Target, a CooT family nickel-binding protein from Chloroflexota: MCQAKILLQRDGGREVWMEDVTHLRVEGDVIWLTRLFESPTTVQARILEADFLEHTVLLIPINNEDEVHG

Starting binder, a nanobody of 121 residues: QVQLVESGGGLVQAGGSLRLSCAASGYTSSIYSVGWFRQAPGKEREGVAAMFIGSGSPLYADSVKGRFTISRDKGKNTVYLQMDSLKPEDTATYYCAAWLRDYRGKPYRQWGQGTQVTVSS

The two are predicted to dock like this:
Amino acid sequence: MCQAKILLQRDGGREVWMEDVTHLRVEGDVIWLTRLFESPTTVQARILEADFLEHTVLLIPINNEDEVHG
Amino acid sequence: QVQLVESGGGLVQAGGSLRLSCAASGYTSSIYSVGWFRQAPGKEREGVAAMFIGSGSPLYADSVKGRFTISRDKGKNTVYLQMDSLKPEDTATYYCAAWLRDYRGKPYRQWGQGTQVTVSS
């Protein structure tokens, strides 16, 4: 069972934001993230790094001021 | 707008099989994923199986792995749930659900009406 951790790049470094992510889809500047049978979460971000050995995806928020849609 | 219609439920003996269908109509290009949920009386609705439309990748709850299979008709907007080796504990109302994109790209969920599956011992 392959599940990913989603990290957010912040001013103070990287933090684990979501775990057990089973699906990630990029649609322009919006990333859709889905955990098993849960409502998708959306975030305005870009992918900086995906590490397939560690099962991690590092995102940098584009518009981190107001809201994450999800 | 998307409409979801389930079919294929019924009464079956333990060890038997049923195939559920979820036909989607309307603005189906907005569908991100389709899934099956079930709810038994007095219990919370739980996820059973899901499929992401882009990749076609399936997901299953542990309780149904190896017994249930989600699949999609390549030419149509229909998702199936093949249920084999049915057990009395599979008795529930089964709902098709889809996650869709609204005009802003925000997810929203659409439910079907549900179809009853009853497994007798």

The site on the target comprised the strand residues His23, Arg25, Glu27, Trp32, Thr34 and Thr42, together with a loop running from Leu36 to Pro40. The nanobody met it with all three of its CDR loops and part of its framework. Residues are numbered sequentially along each chain, not by an antibody scheme.

Every structure and binding effect described here was computed, and none was measured. Each design made one edit to the template, meaning the best binder found up to that point, which at first was the starting nanobody.

## Design 1: Arg101 to Leu

The binder's Arg101, in CDR3, formed a salt bridge with the target's Glu27 and lay against its Trp32, close to the like charge of its Arg25. Changing it to Leu yielded a looser predicted binder. The variant could not be placed reliably on the target. Leucine removes the repulsion from Arg25 but also the attraction to Glu27, and the attraction probably mattered more.

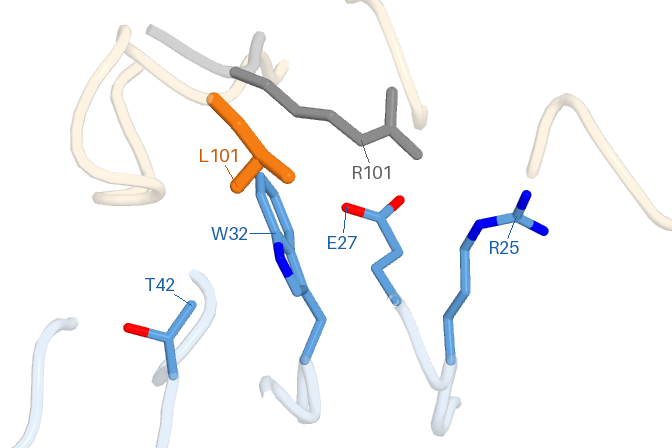
Arg101 to Leu, laid onto the template's pose near the target's Arg25, Glu27, Trp32 and Thr42, with the old side chain gray, the new one orange and target residues blue. The close-ups each come from a single predicted structure, whose polar contacts are dashed; the text follows the consensus of the predictions, so the two can differ.

## Design 2: Gly54 to Arg

Gly54, in the binder's CDR2, only grazed the target's Arg25. Relative to the template, Arg here seemed to disfavor complex formation in the prediction. No dependable pose emerged. Glycine fits tight spaces and permits unusual backbone angles, so a long side chain may have been hard to accommodate, especially one sharing the charge of Arg25.

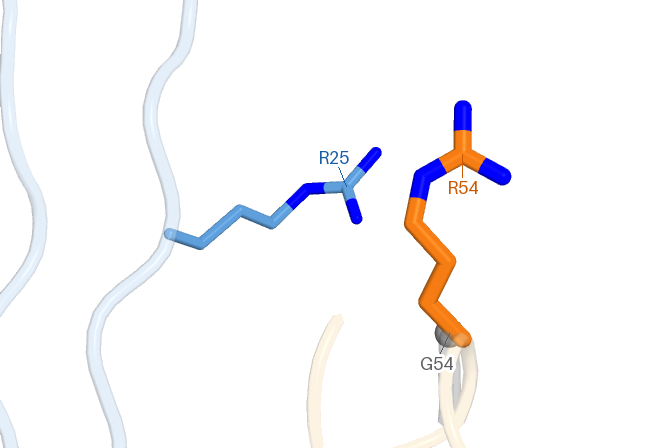
Gly54 to Arg, laid onto the template's pose beside the target's Arg25.

## Design 3: Gly105 to Tyr

Gly105, in CDR3, made marginal contact with the target's Trp32. With Tyr in its place, the binder was expected to underperform the template. Its position on the target was uncertain. Although an aromatic ring might pair with tryptophan, this one may have crowded the interface or altered the shape of the loop.

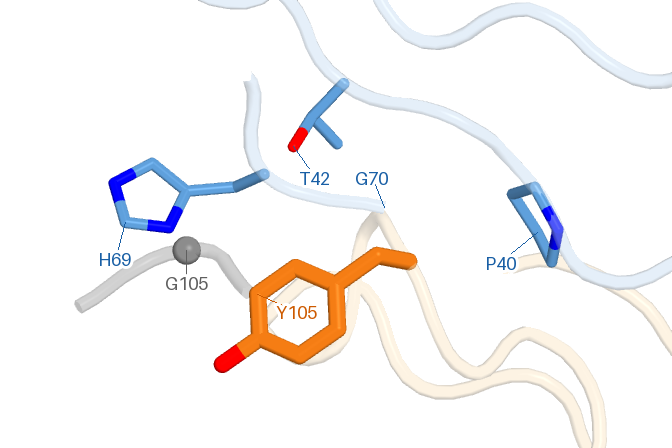
Gly105 to Tyr, laid onto the template's pose with the target's Pro40, Thr42, His69 and Gly70.

## Design 4: Phe52 to Asp

Phe52, in CDR2, rested on the target's His23 and Thr34. The predicted effect of editing it to Asp was detrimental, and the complex had no well-defined arrangement. Aspartate likely covered too little of these strand residues, and its charge would be costly to shield from water.

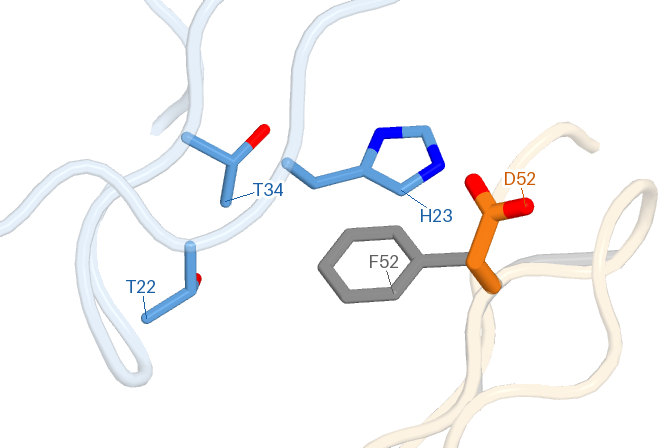
Phe52 to Asp, laid onto the template's pose near the target's Thr22, His23 and Thr34.

## Design 5: Tyr32 to Trp

The binder's Tyr32, in CDR1, hydrogen-bonded to the target's His23 and Thr34 and packed against its His23, Arg25, Trp32 and Pro40. The edit to Trp gave a looser modelled binder, with no trustworthy pose. Tryptophan is still aromatic, but it is larger and lacks the hydroxyl, so it probably could not reproduce tyrosine's fit among these neighbors.

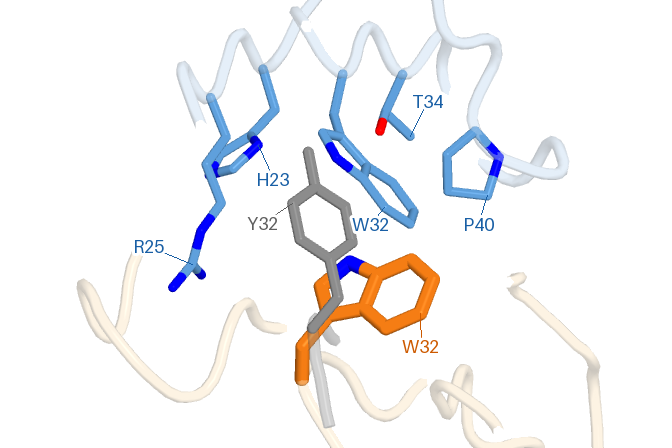
Tyr32 to Trp in the binder, with the target's His23, Arg25, Trp32, Thr34 and Pro40.

## Design 6: Ala50 to Gly

Ala50, in CDR2, touched the target's Phe37, as did the binder's framework residues Phe37 and Ala61. Gly at position 50 was predicted to disfavor the complex, and the binder's placement became unclear. Deleting the methyl group presumably took nonpolar surface away from the target's ring, and it may also have loosened the binder's backbone.

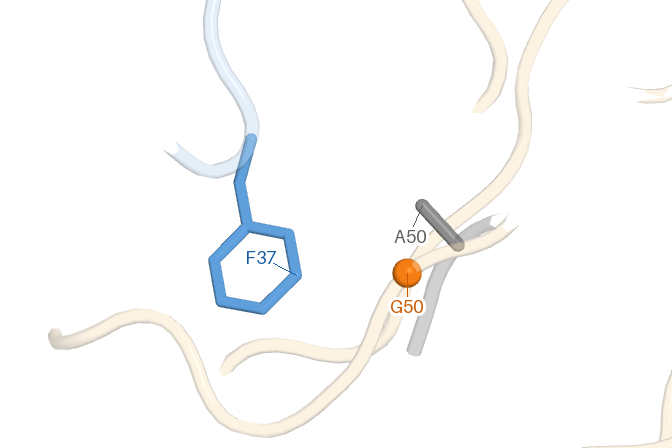
Ala50 to Gly, beside the target's Phe37.

## Design 7: Pro58 to Thr

Pro58, in CDR2, had no persistent contact with the target. With Thr there, the binder was expected to outbind the template, and this design became the new template.

Thr58 made no lasting contact either, while the binder's Tyr32 lost its packing on the target's His23 and its hydrogen bond to Thr34. These changes do not explain the gain. Releasing proline's constraint on the backbone may have helped indirectly.

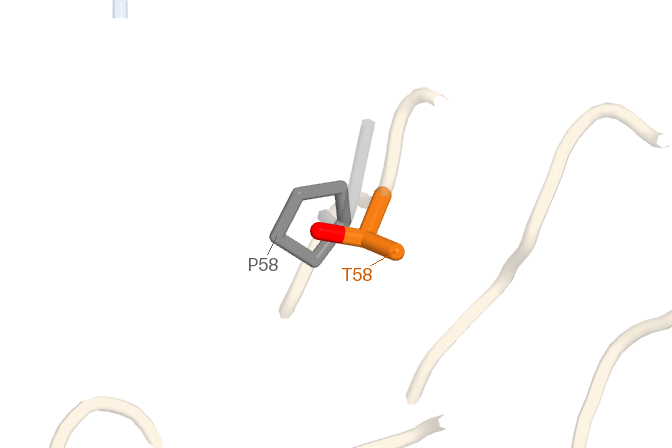
Pro58 to Thr, with no target residue close enough to be drawn.

## Design 8: Arg101 to Tyr

In the template, now carrying Thr58, Arg101 kept its salt bridge to the target's Glu27 and packed on Glu27 and Trp32, still near Arg25. The computed effect of Tyr at this position was strongly detrimental. No reliable pose was found. Like leucine, tyrosine cannot supply a countercharge for Glu27, and its rigid ring may have fitted poorly in the space of a flexible arginine.

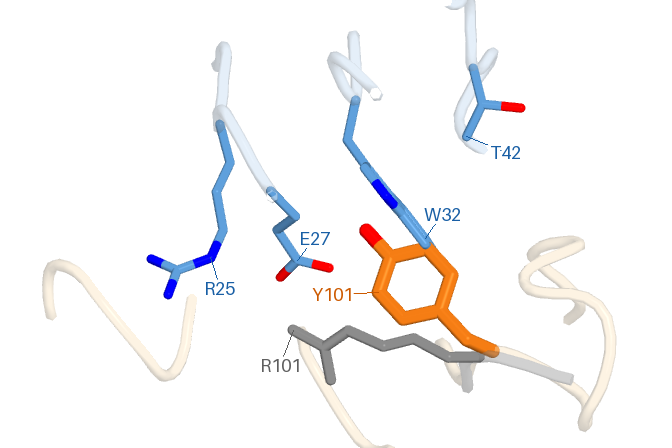
Arg101 to Tyr, laid onto the template's pose near the target's Arg25, Glu27, Trp32 and Thr42.

## Design 9: Leu59 to Phe

Leu59, in CDR2, lay against the target's Met1 and Leu36. Editing it to Phe yielded a binder predicted to be about equivalent to the template, which was retained. Phe59 touched only Leu36, and the binder's Ala61 lost contact with the target's Phe37. Extra hydrophobic bulk apparently offered no net benefit here.

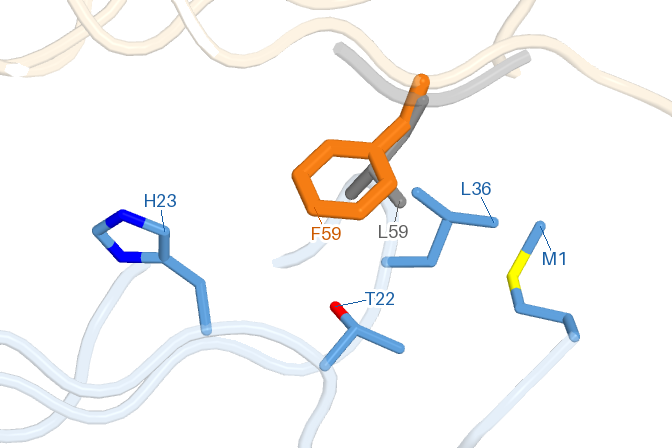
Leu59 to Phe, with the target's Met1, Thr22, His23 and Leu36.

## Design 10: Phe52 to Thr

The binder's Phe52 still covered the target's His23 and Thr34. In the prediction, replacing it with Thr strongly disfavored complex formation and left the pose unresolved. Since threonine is neutral, aspartate's charge was unlikely to be the whole difficulty at this position. Both residues lack the broad, flat face of phenylalanine.

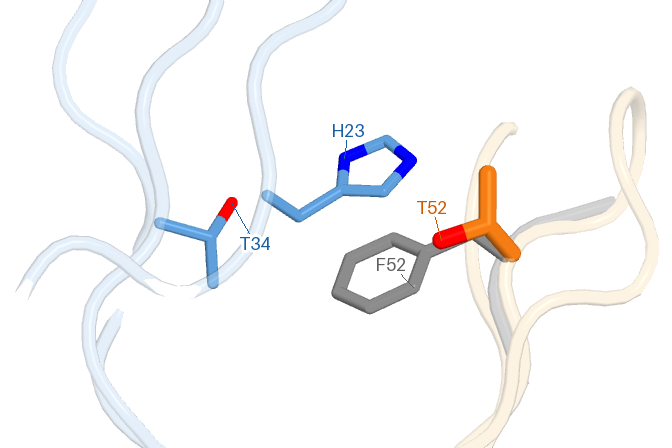
Phe52 to Thr, laid onto the template's pose near the target's His23 and Thr34.

## Design 11: Trp99 to Met

Trp99, in CDR3, packed against Ser39 and Pro40 in the target's loop. A binder carrying Met instead was expected to fall far short of the template, and it could not be positioned with confidence. Aromatic rings stack well against proline. Methionine is also hydrophobic, but its slim, flexible chain was probably a poor substitute for the indole.

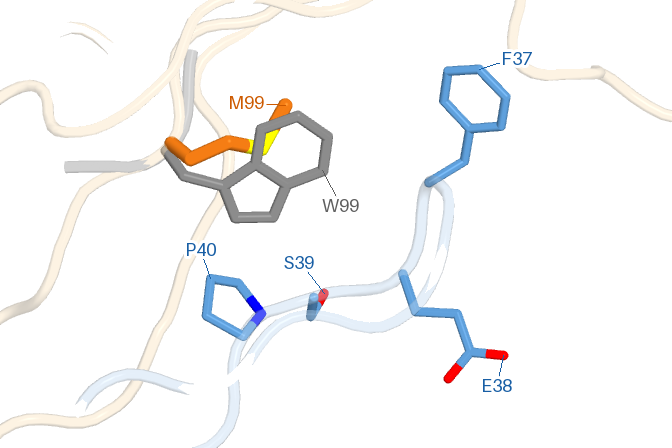
Trp99 to Met, laid onto the template's pose near the target's Phe37, Glu38, Ser39 and Pro40.

## Design 12: Gly54 to Leu

The binder's Gly54 remained at the fringe of the target's Arg25. The modelled effect of Leu here was detrimental.

Leu54 did pack on Arg25, and the binder's Tyr32 regained its packing on the target's His23 and its hydrogen bond to Thr34, so the contacts do not account for the loss. With both a charged and a nonpolar replacement faring worse, glycine's small size or backbone freedom seemed the likelier requirement.

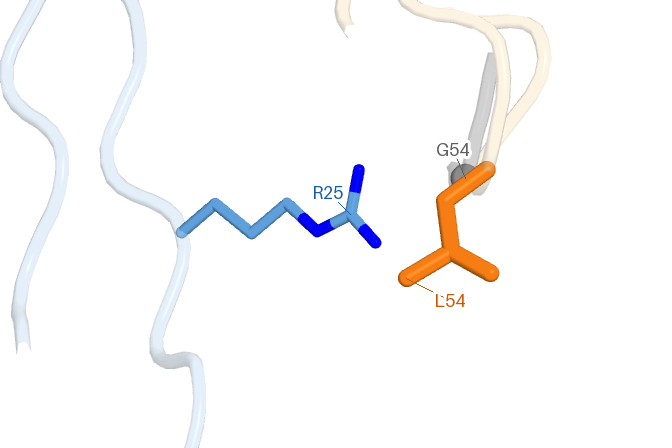
Gly54 to Leu, beside the target's Arg25.

## Design 13: Arg109 to Asn

Arg109, in CDR3, just brushed the target's Ser39. The edit to Asn yielded a much looser predicted binder, without a credible pose. So slight a contact does not explain so large an effect. Arginine may have supported the conformation of CDR3, or its charge may have complemented this acidic target at longer range.

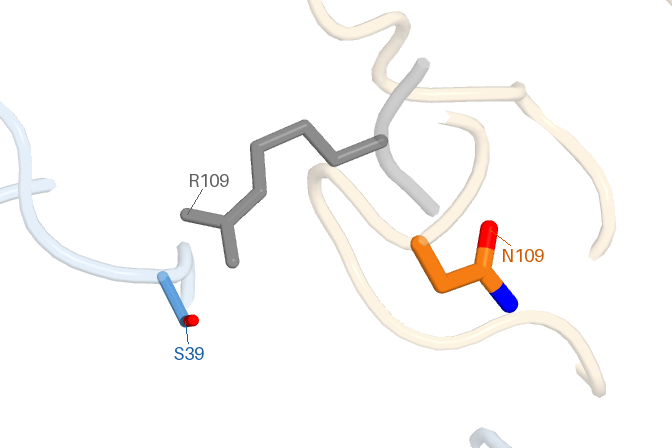
Arg109 to Asn, beside the target's Ser39.

## Design 14: Phe52 to Lys

Phe52, the binder's contact with the target's His23 and Thr34, was next changed to Lys. This edit was predicted to disfavor the complex strongly, and no convincing arrangement emerged. Lysine has length but no ring, and it would bring a positive charge toward the target's Arg25. Acidic, neutral and basic replacements had all fared worse, suggesting that the nonpolar ring itself mattered.

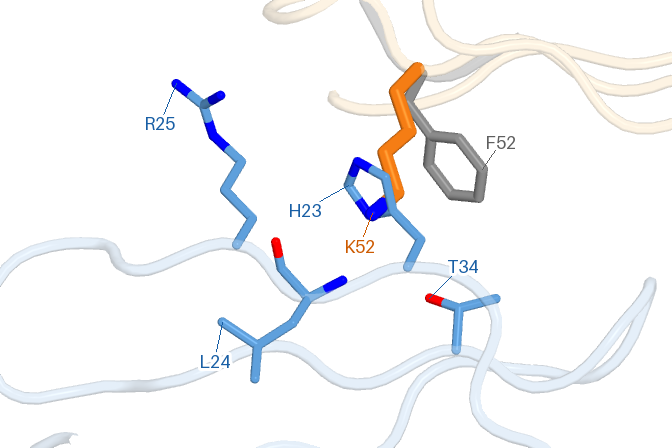
Phe52 to Lys, laid onto the template's pose near the target's His23, Leu24, Arg25 and Thr34.

## Design 15: Arg101 to Pro

The binder's Arg101 paired with the target's Glu27 and lay on its Trp32, near Arg25. With Pro in this position, the binder was expected to underperform the template.

Pro101 kept the contact with Trp32 but lost the salt bridge. Elsewhere, the binder's Tyr32 recovered its packing on the target's His23 and its bond to Thr34, while the Phe37 rings of the two chains parted. Every replacement of Arg101 had removed the partner of Glu27, the simplest explanation for their shared decline.

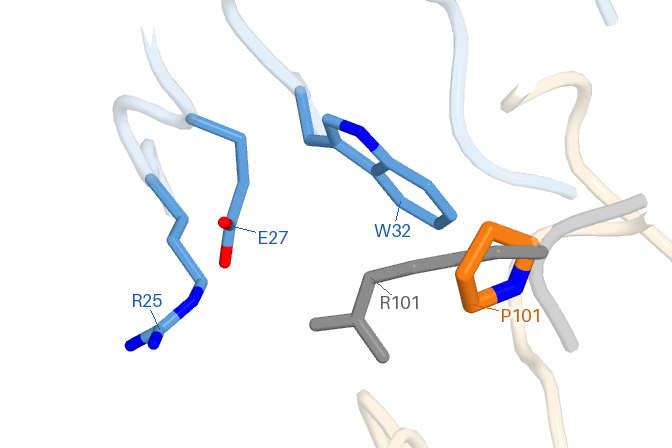
Arg101 to Pro, with the target's Arg25, Glu27 and Trp32.

## Design 16: Ala50 to Ile

The binder's Ala50 presented only a methyl group to the target's Phe37. The predicted effect of Ile here was favorable, and the design became the template, carrying both Ile50 and Thr58.

Ile50 kept the contact with the target's Phe37, the binder's Leu59 now reached that ring too, and its Tyr32 again packed on the target's His23. The order of glycine, alanine and isoleucine suggested that there was room beside the ring for a larger nonpolar side chain to fill.

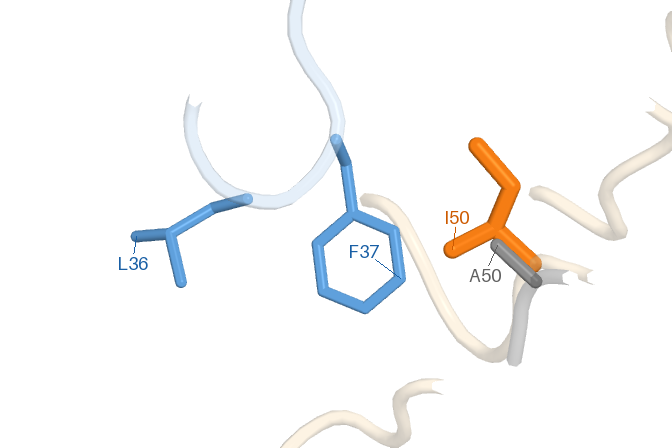
Ala50 to Ile, with the target's Leu36 and Phe37.

## Design 17: Leu59 to Glu

In this template, Leu59 packed on the target's Leu36 and Phe37. Editing it to Glu yielded a tighter predicted binder, which became the template in turn.

Glu59 touched only Leu36 and formed no salt bridge, and the binder's Tyr32 lost its packing on the target's His23. The contacts leave the improvement unexplained. Given the neutral result with Phe, this position may be partly exposed, allowing glutamate's methylene groups to meet Leu36 while its charge stays in water.

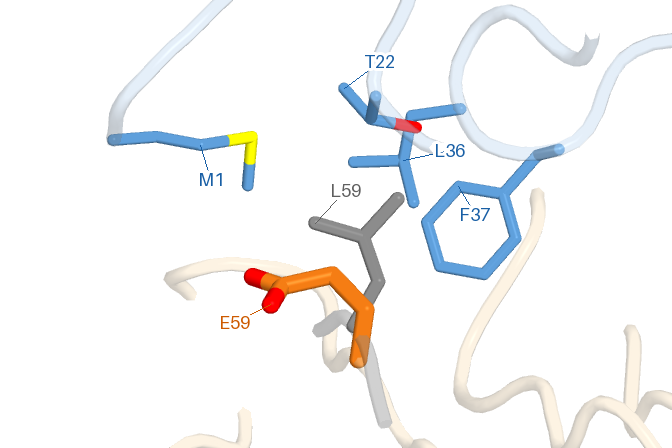
Leu59 to Glu, with the target's Met1, Thr22, Leu36 and Phe37.

## Design 18: Pro107 to Val

Pro107, in CDR3, nestled against the target's Trp32, Pro40 and Thr42. Relative to the template, Val seemed to disfavor the modelled complex. Val107 retained Trp32 and Pro40 but no longer reached Thr42. Though similar in size, valine lacks the ring that probably fitted this patch and helped fix the loop's shape.

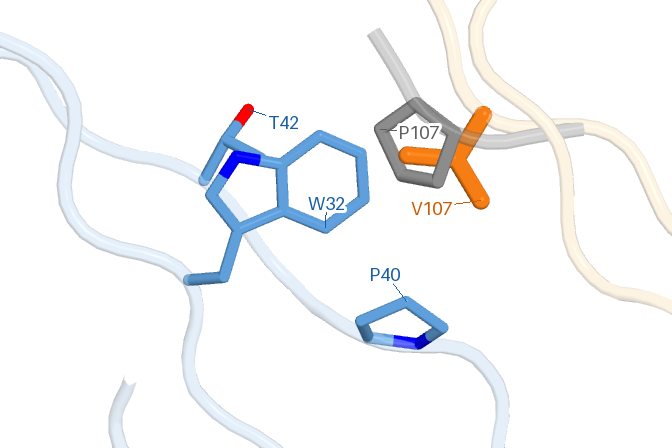
Pro107 to Val, with the target's Trp32, Pro40 and Thr42.

## What the target favored

The best binder overall was design 17: QVQLVESGGGLVQAGGSLRLSCAASGYTSSIYSVGWFRQAPGKEREGVAIMFIGSGSTEYADSVKGRFTISRDKGKNTVYLQMDSLKPEDTATYYCAAWLRDYRGKPYRQWGQGTQVTVSS

It combined Ala50 to Ile, Pro58 to Thr and Leu59 to Glu, all in CDR2. It was predicted to bind far better than the starting nanobody, although its modelled interface was only moderately certain.

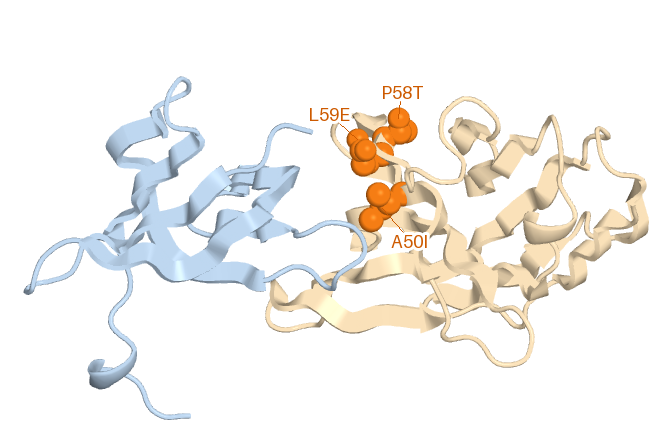
The whole final complex, with the target pale blue, the binder pale orange and the side chains that differ from the start as orange spheres.

The predictions favored a binder with rings at the core of the interface. These were Tyr32, hydrogen-bonded to the target's His23; Phe52, over His23 and Thr34; Trp99, against Ser39 and Pro40 and finally also hydrogen-bonded to Ser39; and Pro107, on the target's Trp32, Pro40 and Thr42. They also favored Arg101 opposite the target's Glu27, and a larger aliphatic residue at position 50 to join the binder's Phe37 and Ala61 around the target's Phe37. Thr58 and Glu59 were preferred for reasons the contacts did not reveal.

The predictions argued against replacing those rings, removing the positive charge at binder position 101 or 109, shrinking position 50, and putting bulky side chains in place of Gly54 or Gly105.